# An antibody Fv against a KH type-2 domain protein

The target is a KH type-2 domain-containing protein from Pentapetalae, a group of flowering plants; the sequence may represent just one domain.

Target sequence: MHKEAVKRPWDEDPFTLTEEVMKNISLEVVREKLLDHVHQEIPYNIEHRLVDWKELRDSSLRIEQHFITPKMSQRKILVGKKGSKIGRIGLEANEELRSIFKRNVHLILMVRLKS

Starting Fv: VH: QVQLQQSGADLVRPGASVKLSCTASGFTITNYLMHWVKQRPEQGLEWIGRINPKNGETKYAPKFQDKATLTADTSSNTAYLQLSSLTSEDTAVYYCGRGSQITSWGQGTTLTVSS VL: DIVMTQSQKLMSTSVGDRVSITCKASQIVGRVVAWYQQKPGQSPKPLIYLRSRRLTGVPDRFTGSGSGTDFTLTINNVQSDDLADYFCLQDYYDPPTFGAGTKLELK

Predicted structure:
């Protein structure tokens, strides 16, 4: 009778940023910048989704995330005058993600109204 | 098992040069930034620089720009720190490290510069 | 260069206590902060990265927190094995810079 030892999963480097972990980090960073710029209860009822993730030929990352708001008033607050608030959120998040991943990041944030 | 095995302790004369090595096992160095850190009791931990072994790009702390040279040999999976024009201020423990936020460390190499 | 200030150079504690070790950055460094444990004669052992993520194998009594410029490593239910030097690192700006360390010792 043979029972081969099953290797348990701890052989991986504990700091390997798998693609799944990197995606989760990108959502966390963006949400934190949202909270820095929008102080009301709006962040608690906004859906936030990763929509696209692609490594480009130059090793940069293209990341697209959407905020989905239930009300137009929330969308207006999040976008800000001439897009200034969503733009600041995007710029700050992009810079932090570049520092975390040590490569260029092209972060695209969109605000959609829930249908 | 991620391991960074550093070369053994070294005793050198002032004015000489030394090349310290850091051999990786359990991963391929071309996939990670490799760092070097100096530690002295009164000075604490000081980042020397990093190398991207995939393309050879380096970054140095300004203090070490004219002291240290980082190289990597991908065929031996080894990173190197060369220190030139040694003085007593170079007596320290030198660590290599892997990746963003240096989440794997070698065991350290003690360098003694004897006046 | 960014200065990482650990204002508590020495902390005395007892087994079972909760201790908090602080680190203050001279500028906002986002979440790109790590924490290390070091015992005499050993290399630094990474505990926390990205402000609050534990490395595999690090007990959950170690937690990292903070925002902006203020960062904290909290050790709940201190064990005798936890007596060591602790230091932070920011890796947001080049050059990465370390705090000077906090020594945790037994009362």

The site comprised a loop from D13 to L17, a helix bearing I25, E28, V29 and E32, and a helix bearing E96, S99 and I100 that leads into K102. Binder residues are marked HC (heavy chain) or LC (light chain), numbered sequentially along each chain; unmarked residues are the target's. All structures and binding effects here were computed, and none was measured. Each variant was compared with the parent sequence, meaning the best design up to that point.

## The heavy-chain loops near F15 and K102

The first variant was HC T103R + LC D91E. HC T103 had rested against F15, while LC D91 had formed a salt bridge with K102 and backbone hydrogen bonds with S99 and K102. The pair likely made the Fv a much looser binder than the parent sequence. No reliable pose emerged. A charge beside the F15 ring or a longer acid at K102 could have been responsible.

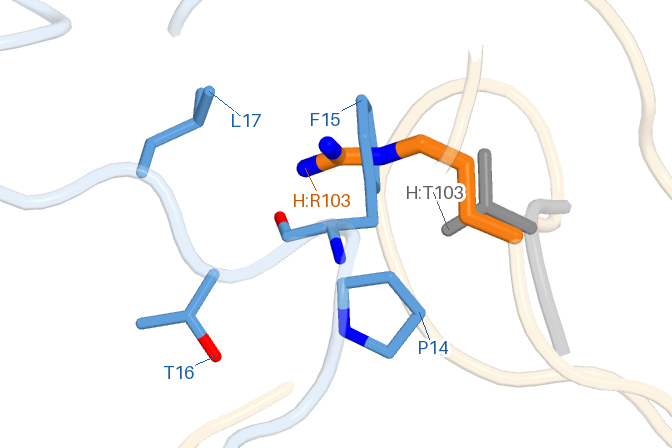
HC T103R (old side chain gray, new orange) is laid onto the earlier pose beside target P14, F15, T16 and L17 (blue). Throughout, dashed lines are the polar contacts of just the one model drawn; the text follows the consensus of the predictions, so the two can differ.

In HC S100T + LC G30I + LC P96L, the serine had grazed F15, I100 and K102, the glycine had grazed E96, and the proline had no stable contact. Together they produced a large predicted loss in binding. The complex could not be modelled with confidence, perhaps because the added bulk crowded the interface or reshaped the loops.

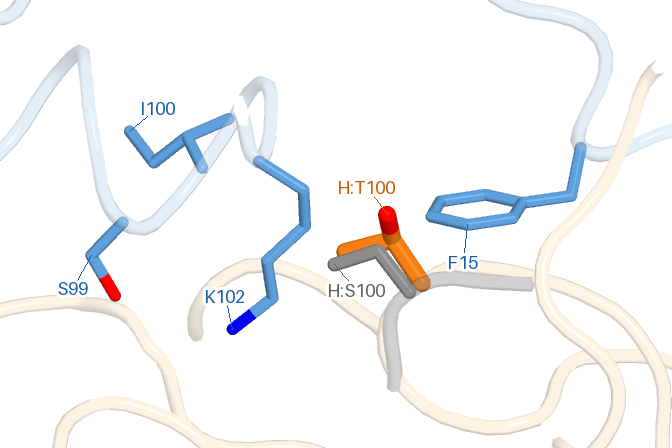
HC S100T is overlaid on the earlier pose near F15, S99, I100 and K102.

HC S100D + HC S104N changed the same serine and another that made no lasting contact. This variant was expected to bind more loosely. Its placement was uncertain, though an acid may be costly to bury beside F15 and I100, even with K102 nearby.

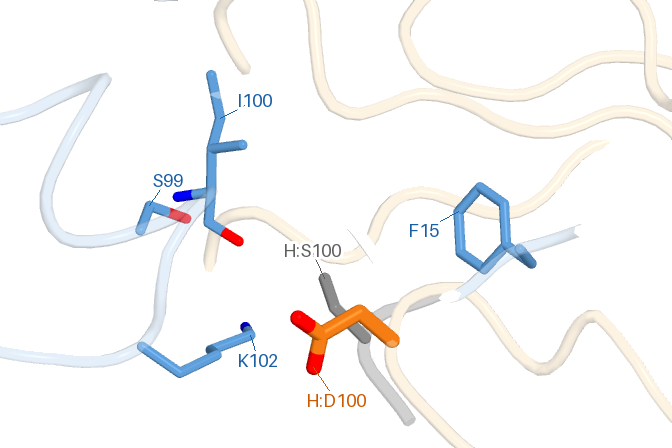
HC S100D is shown with F15, S99, I100 and K102.

HC Y32F + HC S100A removed hydroxyls from the tyrosine that hydrogen-bonded to T16 and from the serine near K102. The pair likely made a tighter binder and became the parent sequence. In a shifted pose, HC A100 packed against K102 and HC F32 only brushed T16. A small nonpolar group may suit the lysine's hydrocarbon stem, although neither change was tested alone.

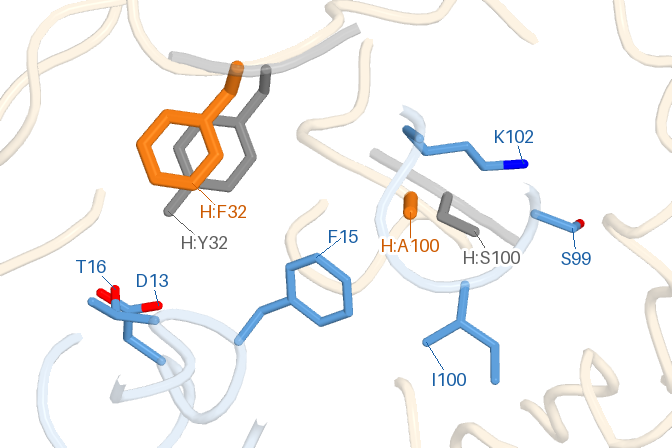
HC S100A and HC Y32F are shown with D13, F15, T16, S99, I100 and K102.

## The light chain along the helices

HC A100N + LC R51A + LC R53Y replaced the alanine against K102 and the arginines paired with E32 and E28, respectively; LC R53 had also lain against I25. The changes produced a predicted loss in binding. The pose moved, HC N100 only skimmed I100, F101 and K102, and LC A51 lost contact. Hydrogen bonds from LC Y53 to E28 and LC S67 to E32 apparently did not make up for the lost packing and salt bridges.

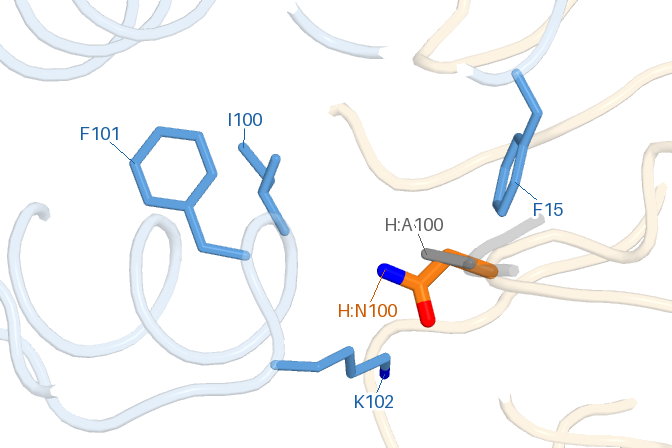
HC A100N is shown with F15, I100, F101 and K102.

Next came HC R98S + LC R31E + LC V32F. HC R98 had paired with D13, and LC V32 had lightly touched S99 and I100. LC R31 had formed salt bridges with E28, E32 and E96 and lain across V29 and I100. The variant was predicted to bind far more loosely, with no dependable pose. Placing a glutamate among target glutamates was a plausible cause, though the other changes may have contributed.

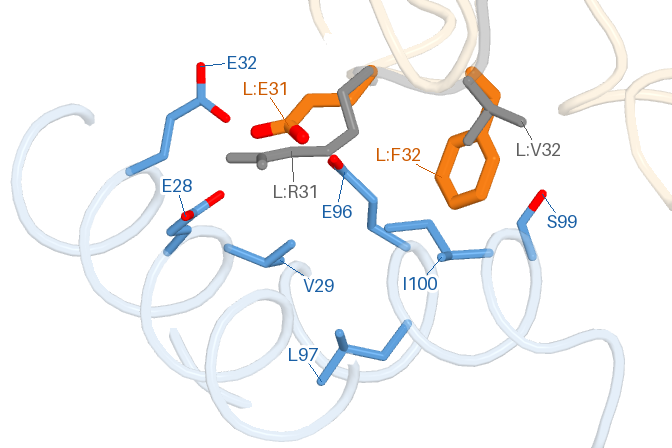
LC R31E and LC V32F are laid onto the earlier pose near E28, V29, E32, E96, S99 and I100.

LC V32R + LC Y92T altered that valine and the tyrosine that lay against E96 and S99, with a backbone hydrogen bond to S99. The pair likely made a much looser binder. The model found no convincing arrangement. Threonine offers less packing surface, and arginine may not have fitted beside I100.

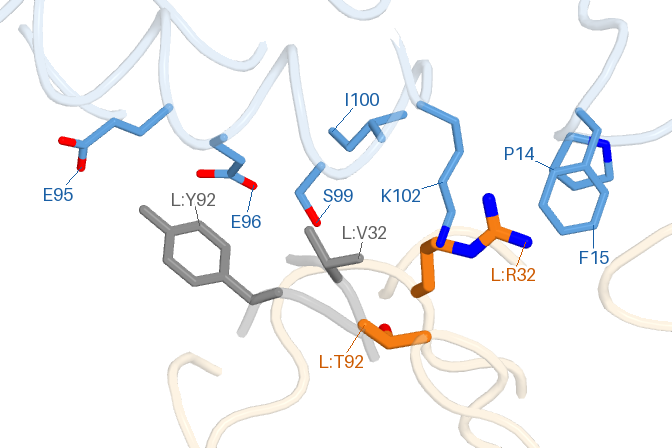
LC V32R and LC Y92T are shown with E95, E96, S99, I100 and K102.

LC D91N, alone, swapped the aspartate paired with K102 for its neutral amide. It produced no clear change in predicted binding and was not kept. The backbone hydrogen bonds survived, a hydrogen bond to K102 replaced the salt bridge, and the shifted pose let HC Q101 bond to the I100 backbone. The negative charge thus seemed dispensable.

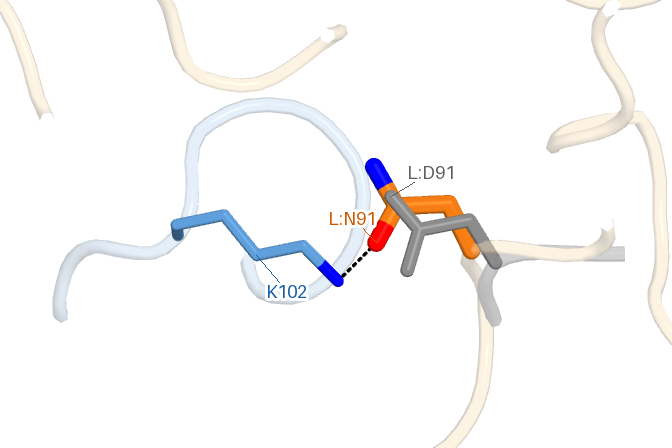
LC D91N is shown beside K102.

LC L50K + LC L55G + LC Y92R replaced a leucine resting on I100, a leucine without steady contact, and the tyrosine on E96 and S99. The variant was expected to bind far more loosely and could not be placed reliably. Although the target has acids nearby, lysine was probably a poor partner for nonpolar I100.

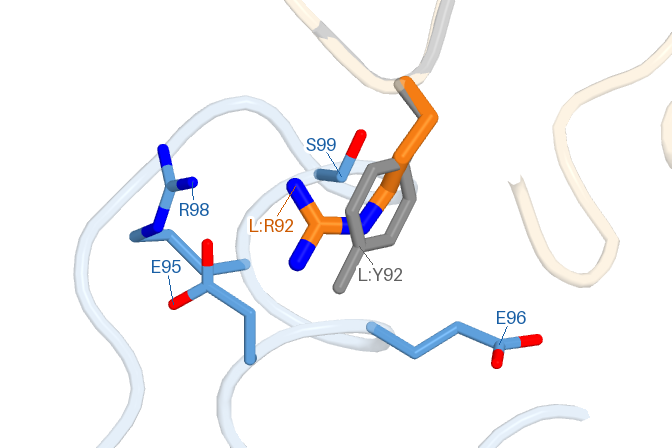
LC Y92R is overlaid on the earlier pose near E95, E96, R98 and S99.

LC G30R + LC R51Y + LC D91R changed the glycine near E96 and the salt-bridge partners of E32 and K102. This likely made a much looser binder, and no trustworthy pose resulted. Both bridges were forfeited, and LC R91 may have repelled K102.

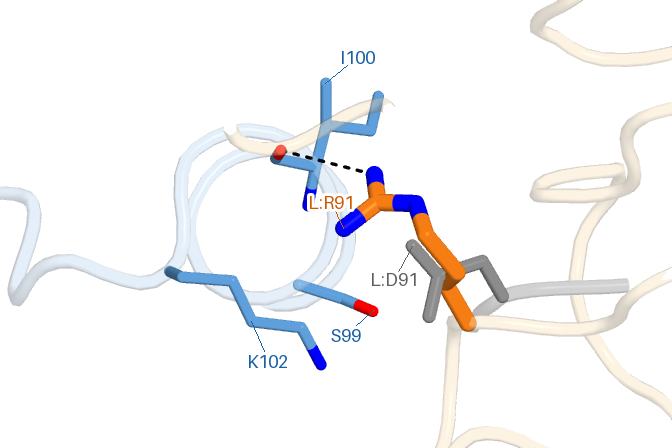
LC D91R is shown with S99, I100 and K102.

## Both chains around K102

In HC L33I + HC S104N + LC L55T, only HC L33 had held a steady contact, against K102. The changes produced a predicted loss in binding. The pose shifted, and neither HC I33 nor HC A100 packed against K102. HC N104 remained out of contact, LC T55 grazed F15, and HC R98 gained a hydrogen bond to T16. The lost packing around the lysine may have outweighed these additions.

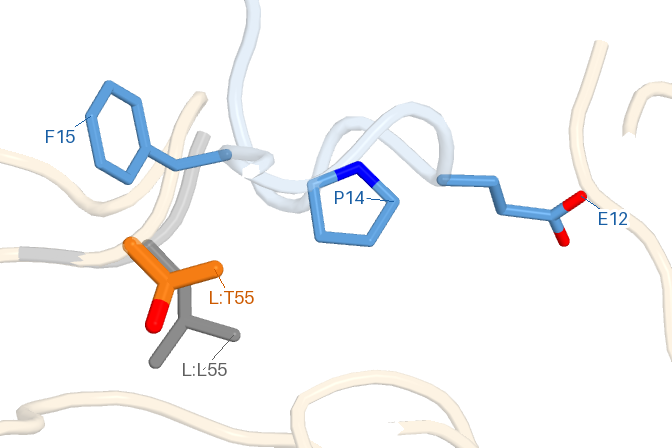
LC L55T is shown with E12, P14 and F15.

LC D91K reversed the charge of the aspartate facing K102. This variant was predicted to bind far more loosely, and its pose was unresolved. Since asparagine had been tolerated, the likely problem was a long, positive side chain next to the target's lysine.

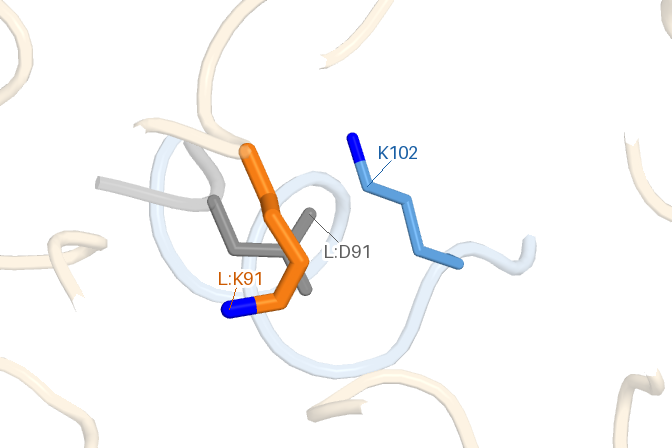
LC D91K is shown beside K102.

LC G30H + LC R53L + LC D91N changed the glycine grazing E96, the arginine on I25 and E28, and the aspartate at K102. The combination likely made a tighter binder and became the parent sequence. LC H30 packed against and hydrogen-bonded to E96, LC L53 brushed I25, and LC N91 and HC Q101 bonded as they had with LC D91N alone. As the pose shifted, LC R31 lost its E28 packing and its backbone bond to E96. The histidine's contacts offer a plausible explanation, but its effect was not isolated.

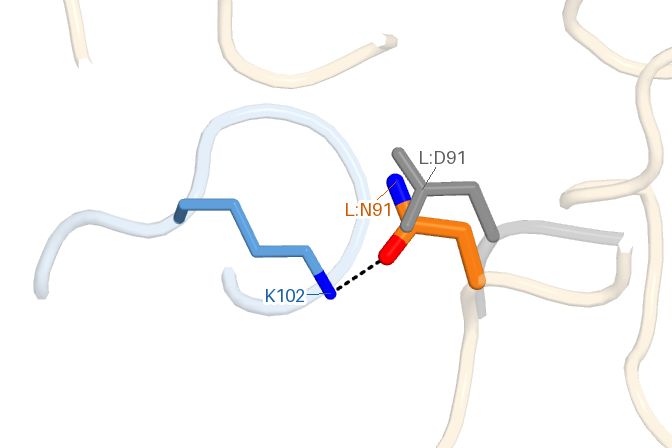
LC D91N is shown with K102 in the combined variant.

## The loops facing T16, K102, E96 and F15

HC G26D + HC F32S replaced a glycine without target contact and the phenylalanine now resting on T16. Predicted binding was about unchanged, and the parent sequence stayed. The pose moved and neither new residue held a contact, suggesting that packing on T16 mattered little.

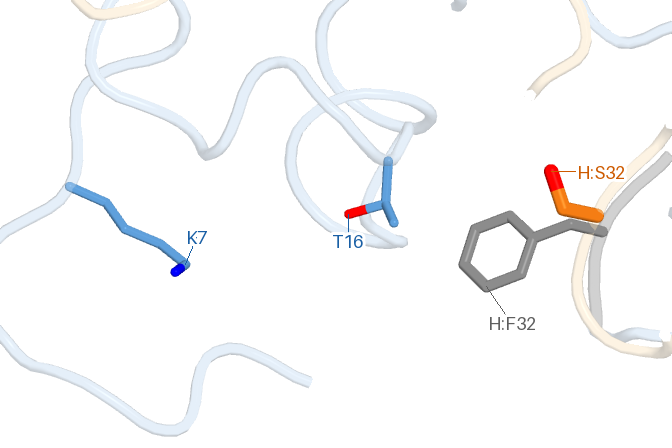
HC F32S is shown with K7 and T16.

HC R50E reversed the charge of an arginine lying close to the like-charged K102. The variant was expected to bind far more loosely. HC E50 made no stable contact, the pose shifted, and LC H30 lost its hydrogen bond to E96. Local charge does not explain this result; the arginine may have supported the Fv's own structure.

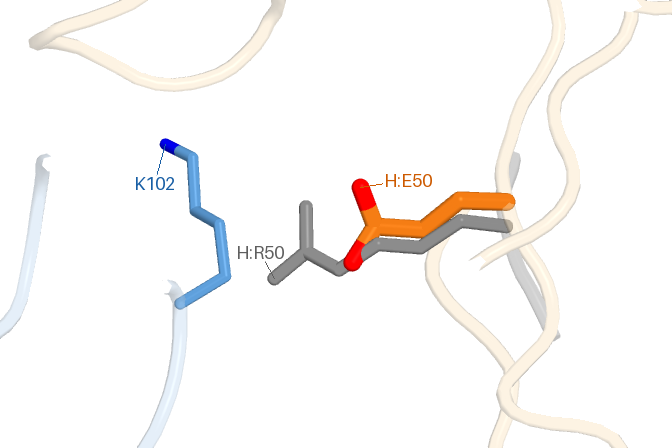
HC R50E is shown near K102.

HC F32Y + LC H30S + LC P96L changed the phenylalanine on T16, the histidine on E96 and a proline with no steady contact. This likely made a much looser binder. Yet HC Y32 and LC S30 kept the packing and hydrogen-bonded to T16 and E96, respectively, while LC R31 gained packing on E96. The contacts do not account for the loss. LC L96, still out of contact, may have disturbed its loop.

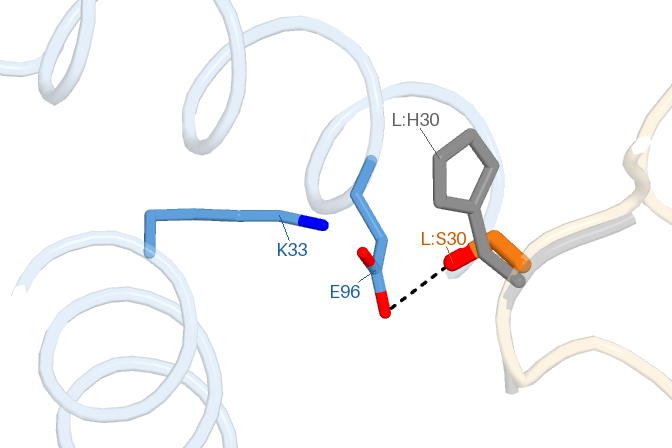
LC H30S is shown with K33 and E96.

LC R31H replaced the arginine that bridged E28, E32 and E96 and lay across V29 and I100. Alone, it produced a large predicted loss in binding, leaving no credible pose. Shorter and mostly neutral, histidine probably could neither span the acids nor offset their charge.

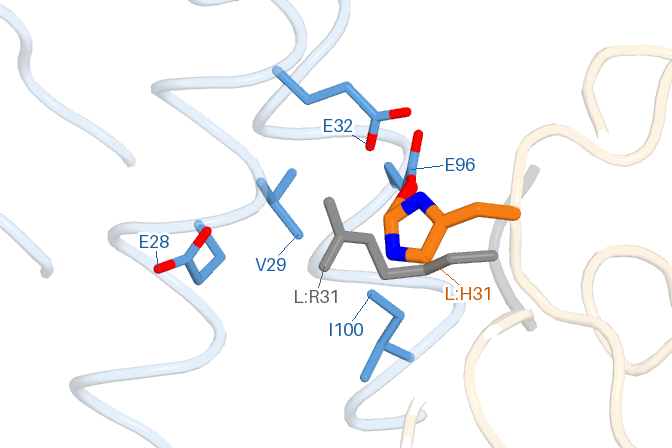
LC R31H is shown with E28, V29, E32, E96 and I100.

HC T103L replaced the threonine against F15. The variant was predicted to bind more tightly and was carried forward. Leucine packed against the same ring, probably giving it a larger, wholly nonpolar partner.

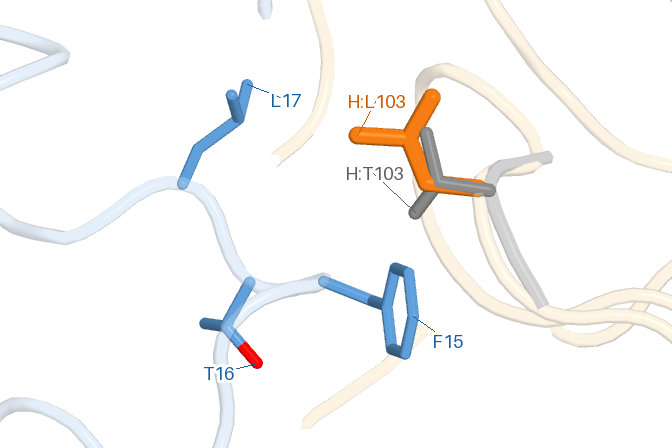
HC T103L is shown with F15, T16 and L17.

## What the target wants

The best design carried HC Y32F + HC S100A + HC T103L + LC G30H + LC R53L + LC D91N. It had a confidently modelled interface and was predicted to bind far better than the starting Fv.

Final Fv: VH: QVQLQQSGADLVRPGASVKLSCTASGFTITNFLMHWVKQRPEQGLEWIGRINPKNGETKYAPKFQDKATLTADTSSNTAYLQLSSLTSEDTAVYYCGRGAQILSWGQGTTLTVSS VL: DIVMTQSQKLMSTSVGDRVSITCKASQIVHRVVAWYQQKPGQSPKPLIYLRSLRLTGVPDRFTGSGSGTDFTLTINNVQSDDLADYFCLQNYYDPPTFGAGTKLELK

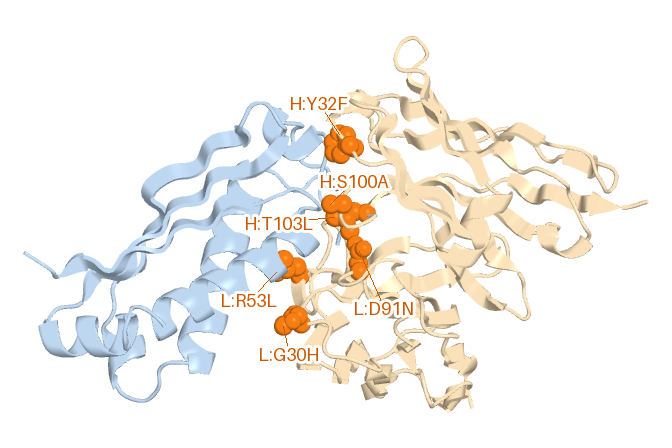
The final complex is shown with the target pale blue, the binder pale orange and the changed side chains as orange spheres.

The predictions favor a long, positive side chain at LC 31 among the target's glutamates, leucine at HC 103 against F15, and a short acid or amide at LC 91 facing K102. They also favor keeping HC R50, despite its nearness to that lysine.

With less direct evidence, they favor nonpolar packing from HC L33 and HC A100 on K102, LC L50 on I25 and I100, and LC Y92 on E96 and S99. The same holds for LC H30 at E96 and the salt bridges from LC R51 to E32 and HC R98 to D13. HC 32 and LC 53 appeared more flexible.

The changes the predictions most clearly disfavor are lysine at LC 91, histidine at LC 31 and glutamate at HC 50. Larger polar residues at HC 100 and leucine at LC 96 also warrant caution, though they were only tried in combinations.